# Fitting a nanobody to an acyl carrier protein

An acidic helical surface with exposed hydrophobic side chains poses a mixed chemical problem: a binder has to cover the greasy groups while leaving the neighbouring carboxylates either solvated or paired. The site here, on the acyl carrier protein of a Rhodospirillaceae bacterium, was such a surface, bordered by loops. All structures and binding effects below were computed, and none should be taken as an experimental result.

Target sequence: MATGTDHQPSPDTFAALYEVIGGFNKTGTVLTPGTRFSEDLNFDSLVVMEFVAEVEDRFDISVPLNLLPDIATIADFAVALEKIVAEDRR

Starting nanobody: EVQLVESGGGLVQAGGSLRLFCAASGFTISGYSVAWLRQAPGKRREWVALISRGGRTLYADSVKDRFTISRDNAKNTVSLQMNSLKPEDTAIYFCARRITVSEYLWGQGTQVTVSS

Backbone model:
Amino acid sequence: MATGTDHQPSPDTFAALYEVIGGFNKTGTVLTPGTRFSEDLNFDSLVVMEFVAEVEDRFDISVPLNLLPDIATIADFAVALEKIVAEDRR
Amino acid sequence: EVQLVESGGGLVQAGGSLRLFCAASGFTISGYSVAWLRQAPGKRREWVALISRGGRTLYADSVKDRFTISRDNAKNTVSLQMNSLKPEDTAIYFCARRITVSEYLWGQGTQVTVSS
């Protein structure tokens, strides 16, 4: 469970991300918060864009694409995702 | 058989417009995310635009606000409206859809040439 008001990704956010990533997990890697999109999952730019589109559909949000260079791990994306959802794109 | 076929390419002056079409056969196009990519001479193929199964659209920064991707489920096609074309948009344009987690179905490509 979340601990107070600190922004930490919830287990529900990770579970949702793992479901979406599962459709793109060509290496069969076990998914953890520290799993890296490029190095561990071998995502190229097209796979990343398809993944982002599926996340947008699932969470009904718009993901600013300029955030993607700063995201290396699933945890990084989960943090960004919860921030986007909470801010409702302000 | 499962195929994608691009059409609509041609020669156009800078500032002009073209509409590309990606026709699917052997599968229902709305069941898949479909992307447009392009490859200029001597360069790597780069992503341009994508439409998701749910109809969400994504664009590369270099084409945002100039290109529009759309899907016509009745015609089983995806199209790319390209406005305000620049010489740097000159490339072979391909549409693609995923087959497996690591494999994509590609069309043959359609040439777009933008003259100054």

Residues are numbered sequentially along each chain, without an antibody numbering scheme. Each variant was made from the best design at the time, called the parent.

## L50H

Predicted binding was reduced by L50H, in CDR2. The binder's Leu50 had rested against target Met49 and Glu50, whereas the histidine variant could not be placed reliably. A polar, rigid ring was probably a poor substitute for an aliphatic group beside methionine.

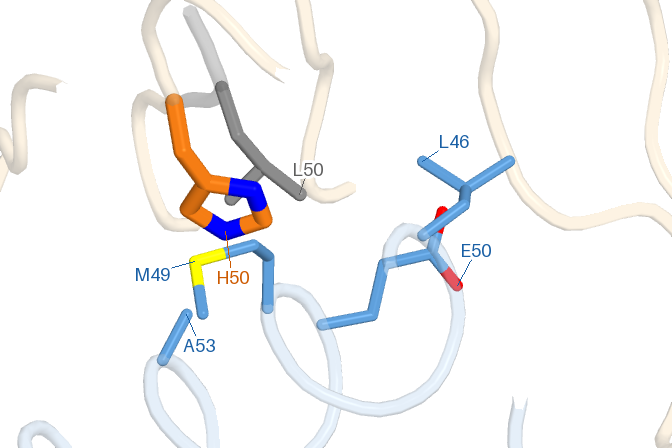
L50H is shown with the old side chain in gray, the new one in orange, and target Leu46, Met49, Glu50 and Ala53 in blue. Here and below, any dashes link polar atoms that lie close in one sampled model; the discussion ignores those that don't recur across predictions.

## G54V

G54V, also in CDR2, was expected to reduce affinity. The binder's Gly54 had only grazed target Asp57, and the valine variant had no dependable binding geometry. A branched side chain may have crowded the aspartate, or the loop may have needed glycine's backbone freedom.

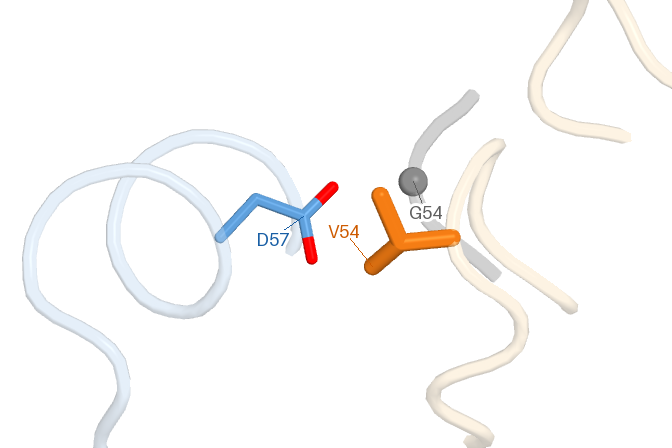
G54V is shown beside target Asp57.

## L50S

With L50S, predicted affinity decreased sharply. The model gave no trustworthy arrangement, but serine is small and polar and would presumably have given up most of leucine's contact with target Met49 and Glu50.

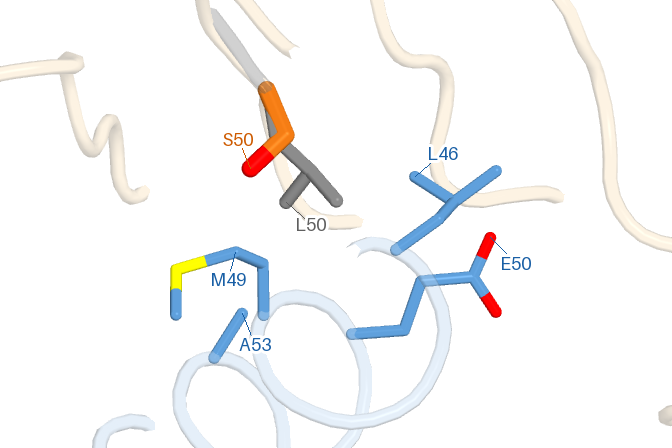
L50S is laid onto the parent's pose near target Leu46, Met49, Glu50 and Ala53.

## R98N

The CDR3 change R98N was predicted to diminish binding. The binder's Arg98 had done two jobs, lying against target Phe24 and forming a salt bridge with target Glu50. The variant's placement was uncertain, though a short, neutral asparagine seemed unlikely to replace either contribution.

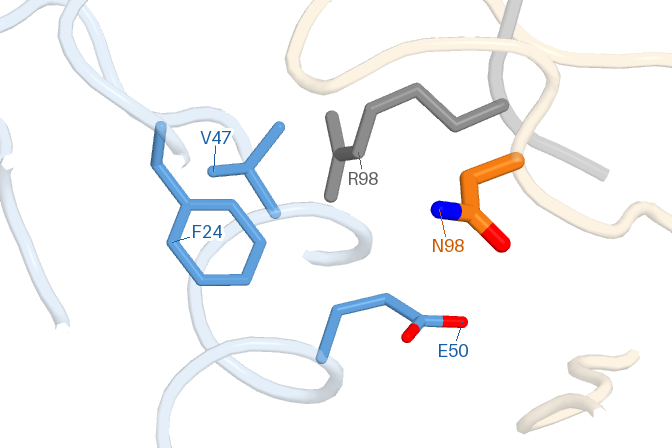
R98N appears with target Phe24, Val47 and Glu50.

## S52L

Predicted affinity decreased with S52L. In the parent's CDR2, Ser52 touched target Ala53 and hydrogen-bonded to target Asp57. No reliable complex emerged with leucine, which has no hydroxyl for that bond and may also have been too bulky so close to the helix.

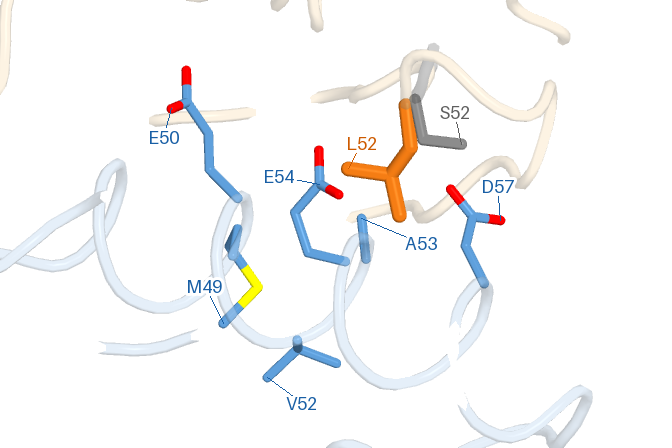
S52L is overlaid on the parent's pose, with target residues including Ala53 and Asp57.

## L50W

L50W was expected to reduce affinity greatly. Its contacts could not be assigned with confidence. The indole probably did not fit where leucine had met target Met49 and Glu50, so its extra hydrophobic surface was of no use.

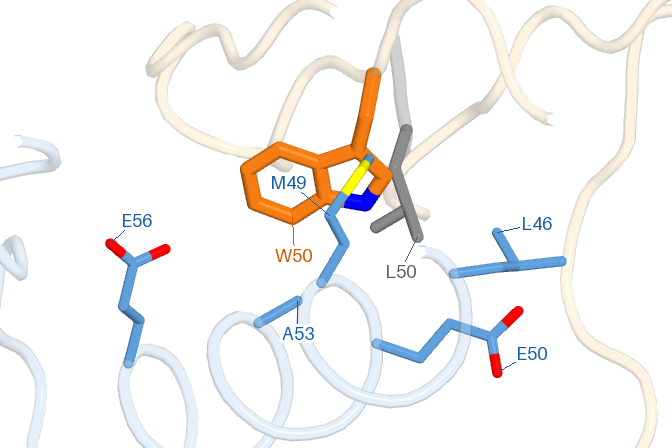
L50W is drawn among target Leu46, Met49, Glu50, Ala53 and Glu56.

## V101P

Predicted binding was improved by V101P, and this variant became the parent. In CDR3, Val101 had contacted target Phe24 and Lys26; proline kept both and added target Asn25. Its ring may have fitted this end of the helix and the adjoining loop more closely, and may also have steadied the CDR3 backbone.

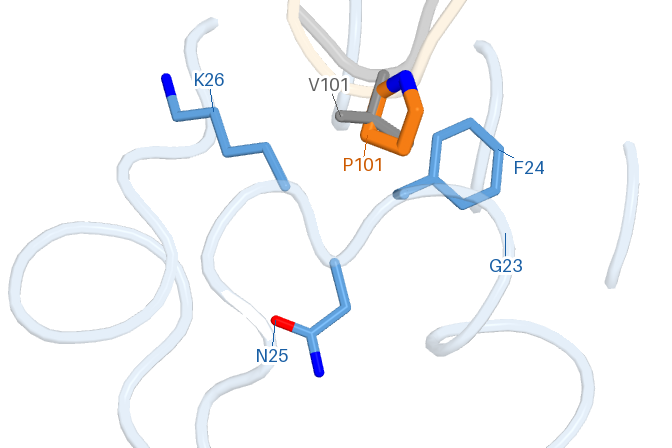
V101P is shown against target Gly23, Phe24, Asn25 and Lys26.

## L50F

On the new parent, L50F was predicted to diminish binding severely. Leucine's contacts with target Met49 and Glu50 gave way to an ill-defined complex. Since phenylalanine is also hydrophobic, shape and size were the likelier problems.

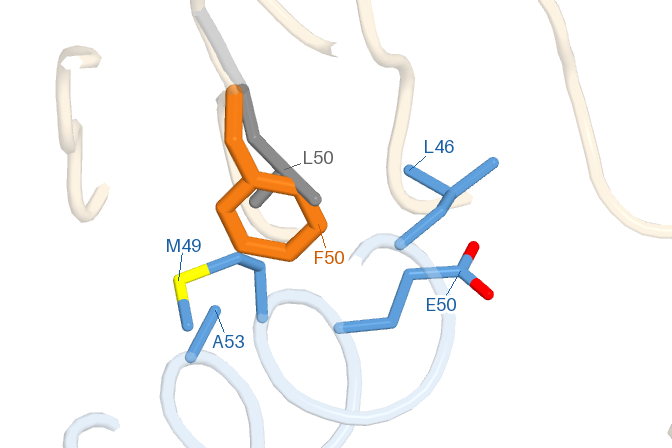
L50F is superimposed on the parent's pose beside target Leu46, Met49, Glu50 and Ala53.

## S102Y

S102Y was expected to reduce affinity. Serine and tyrosine at this CDR3 position both lay against target Lys26, so the larger ring found no new partner. The contacts did not explain the loss.

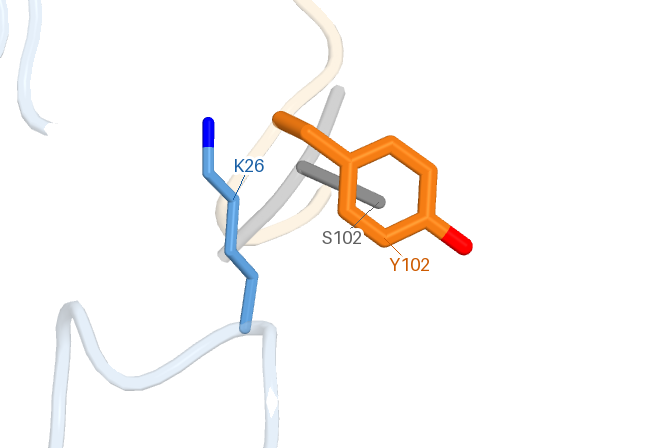
S102Y appears next to target Lys26.

## L50Y

Predicted binding was greatly reduced with L50Y, and no convincing docked arrangement was found. Like the other rings tried here, tyrosine probably could not occupy leucine's space against target Met49 and Glu50, even with a hydroxyl to offer the glutamate.

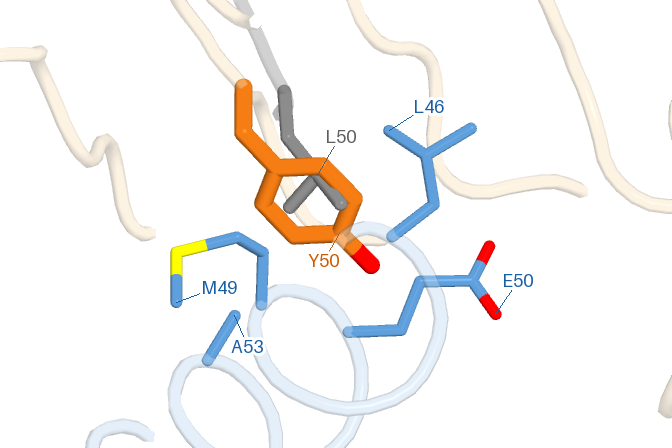
L50Y is shown with target Leu46, Met49, Glu50 and Ala53.

## R98K

R98K brought a large decrease in predicted affinity. In this parent, Arg98 hydrogen-bonded to the backbone of target Gly23, besides contacting Phe24 and pairing with Glu50. The lysine variant kept the charge but could not be positioned reliably. This suggested a need for arginine's longer reach and its flat guanidinium, which donates hydrogen bonds in several directions.

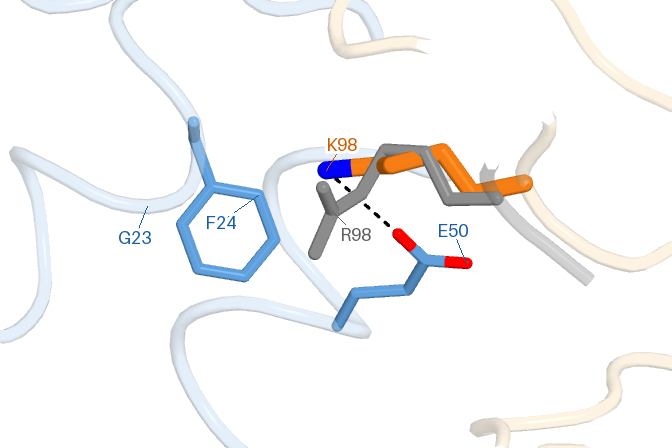
R98K is drawn with target Gly23, Phe24 and Glu50.

## R98S

R98S was predicted to diminish binding strongly. The binding geometry was again uncertain, but serine has no charge and was presumably too short to span target Gly23, Phe24 and Glu50 as arginine had.

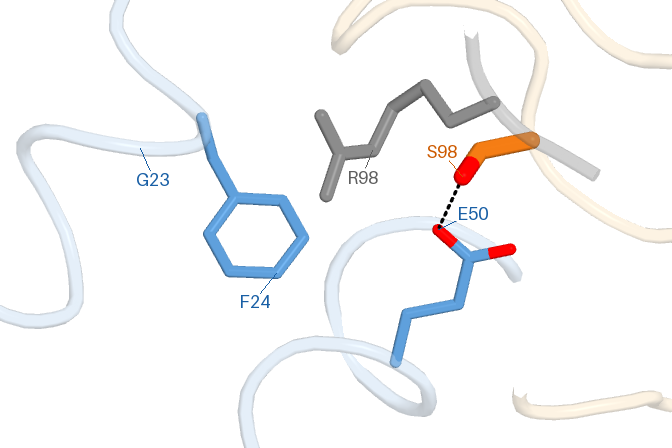
R98S is shown near target Gly23, Phe24 and Glu50.

## P101M

With P101M, predicted binding was reduced, so proline stayed. Methionine retained the contacts with target Phe24, Asn25 and Lys26 and also reached Gly23. Elsewhere, binder Arg56 gained a hydrogen bond to target Ser62, while the backbone of binder Gly54 lost one to target Asp57. That loss, or the greater flexibility of methionine, may have outweighed the added contacts.

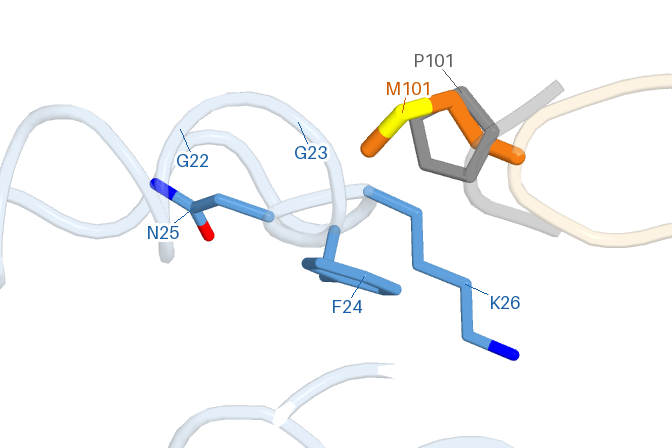
P101M appears alongside target Gly22 through Lys26.

## S52K

Predicted affinity decreased steeply with S52K. Serine's contact with target Ala53 and hydrogen bond to Asp57 had no reliable counterpart in the variant. Although lysine complements aspartate in charge, this result and that for leucine suggested there was room only for a small side chain.

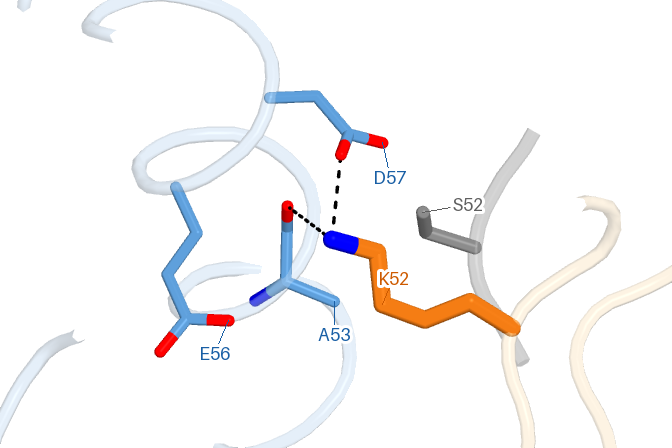
S52K is shown with target Ala53, Glu56 and Asp57.

## I99V

I99V was expected to enhance affinity and was carried forward alongside V101P. Neither isoleucine nor valine at this CDR3 position touched the target consistently, so direct contacts offered no explanation. Removing a methyl group may have altered how the loop settled.

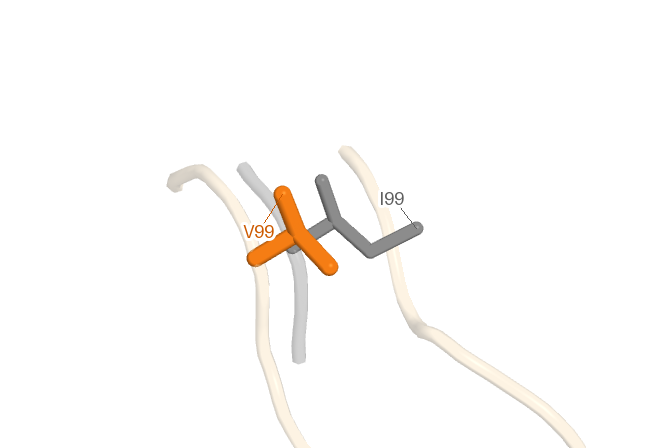
I99V is shown with no target residue close enough to be drawn.

## L58Y

L58Y was predicted to boost binding substantially and was kept. In CDR2, Leu58 had contacted target Met49, Val52, Ala53 and Leu65. Tyrosine retained Met49 and Ala53, gave up the others, and both lay against and hydrogen-bonded to target Glu56. Meanwhile, binder Arg56 lost its hydrogen bond to the backbone of target Glu56 and its packing against Asp60 and Ile61. The trade plausibly paid because tyrosine could cover hydrophobic surface with its ring while giving the adjacent carboxylate a partner.

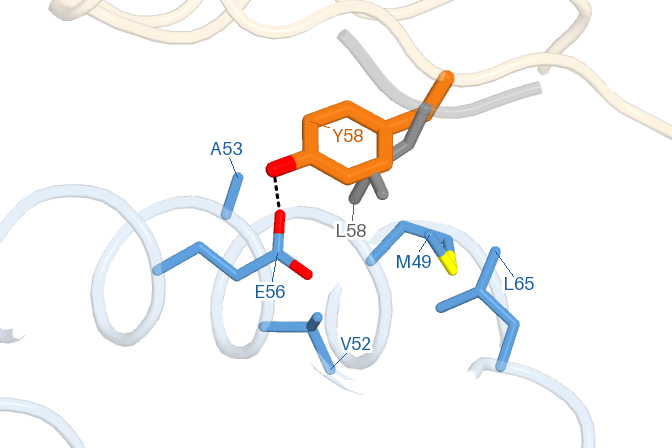
L58Y is drawn with target Met49, Val52, Ala53, Glu56 and Leu65.

## V101P, I99V and L58Y together

The best design combined these three changes, and its predicted binding was greatly improved over the start, with a confidently modelled interface.

Final nanobody: EVQLVESGGGLVQAGGSLRLFCAASGFTISGYSVAWLRQAPGKRREWVALISRGGRTYYADSVKDRFTISRDNAKNTVSLQMNSLKPEDTAIYFCARRVTPSEYLWGQGTQVTVSS

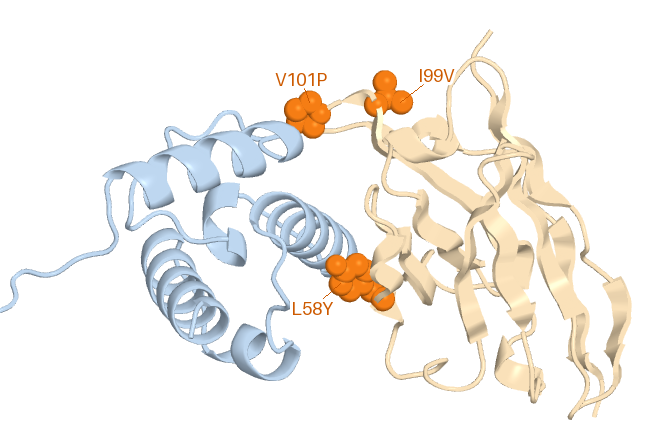
The whole final complex is shown with the target in pale blue, the binder in pale orange, and the side chains from L58Y, I99V and V101P as orange spheres.

## What this target wants from a binder

The predictions favored well-fitted hydrophobic cover for target Leu46 and Met49, supplied between them by binder Leu37, Trp47, Leu50, Tyr58 and Tyr104. The aromatic members also satisfied nearby polar groups: Trp47 hydrogen-bonded to target Ser45, Tyr58 to target Glu56, and Tyr104 to target Glu50.

Around that patch, the favored design met acids with arginines: binder Arg98 paired with target Glu50, binder Arg53 with target Glu54, and binder Arg56 with target Asp57 and Asp60. Arg53 also lay near the like charge of target Arg58. The binder's Leu37, Trp47, Arg53, Arg56 and Tyr104 were never varied, so their roles rested on modelled contacts alone.

The predictions also favored small residues facing target Asp57, which accepted hydrogen bonds from binder Ser52 and the backbones of Arg53 and Gly54. In CDR3 they preferred Pro101 against target Gly23 through Lys26, and valine at the noncontacting position 99. They argued against rings or serine at binder position 50, added bulk at 52 or 54, methionine at 101, tyrosine at 102, and replacing Arg98, even with lysine. Matching charge or hydrophobicity appeared to help only when the side chain's shape also fitted.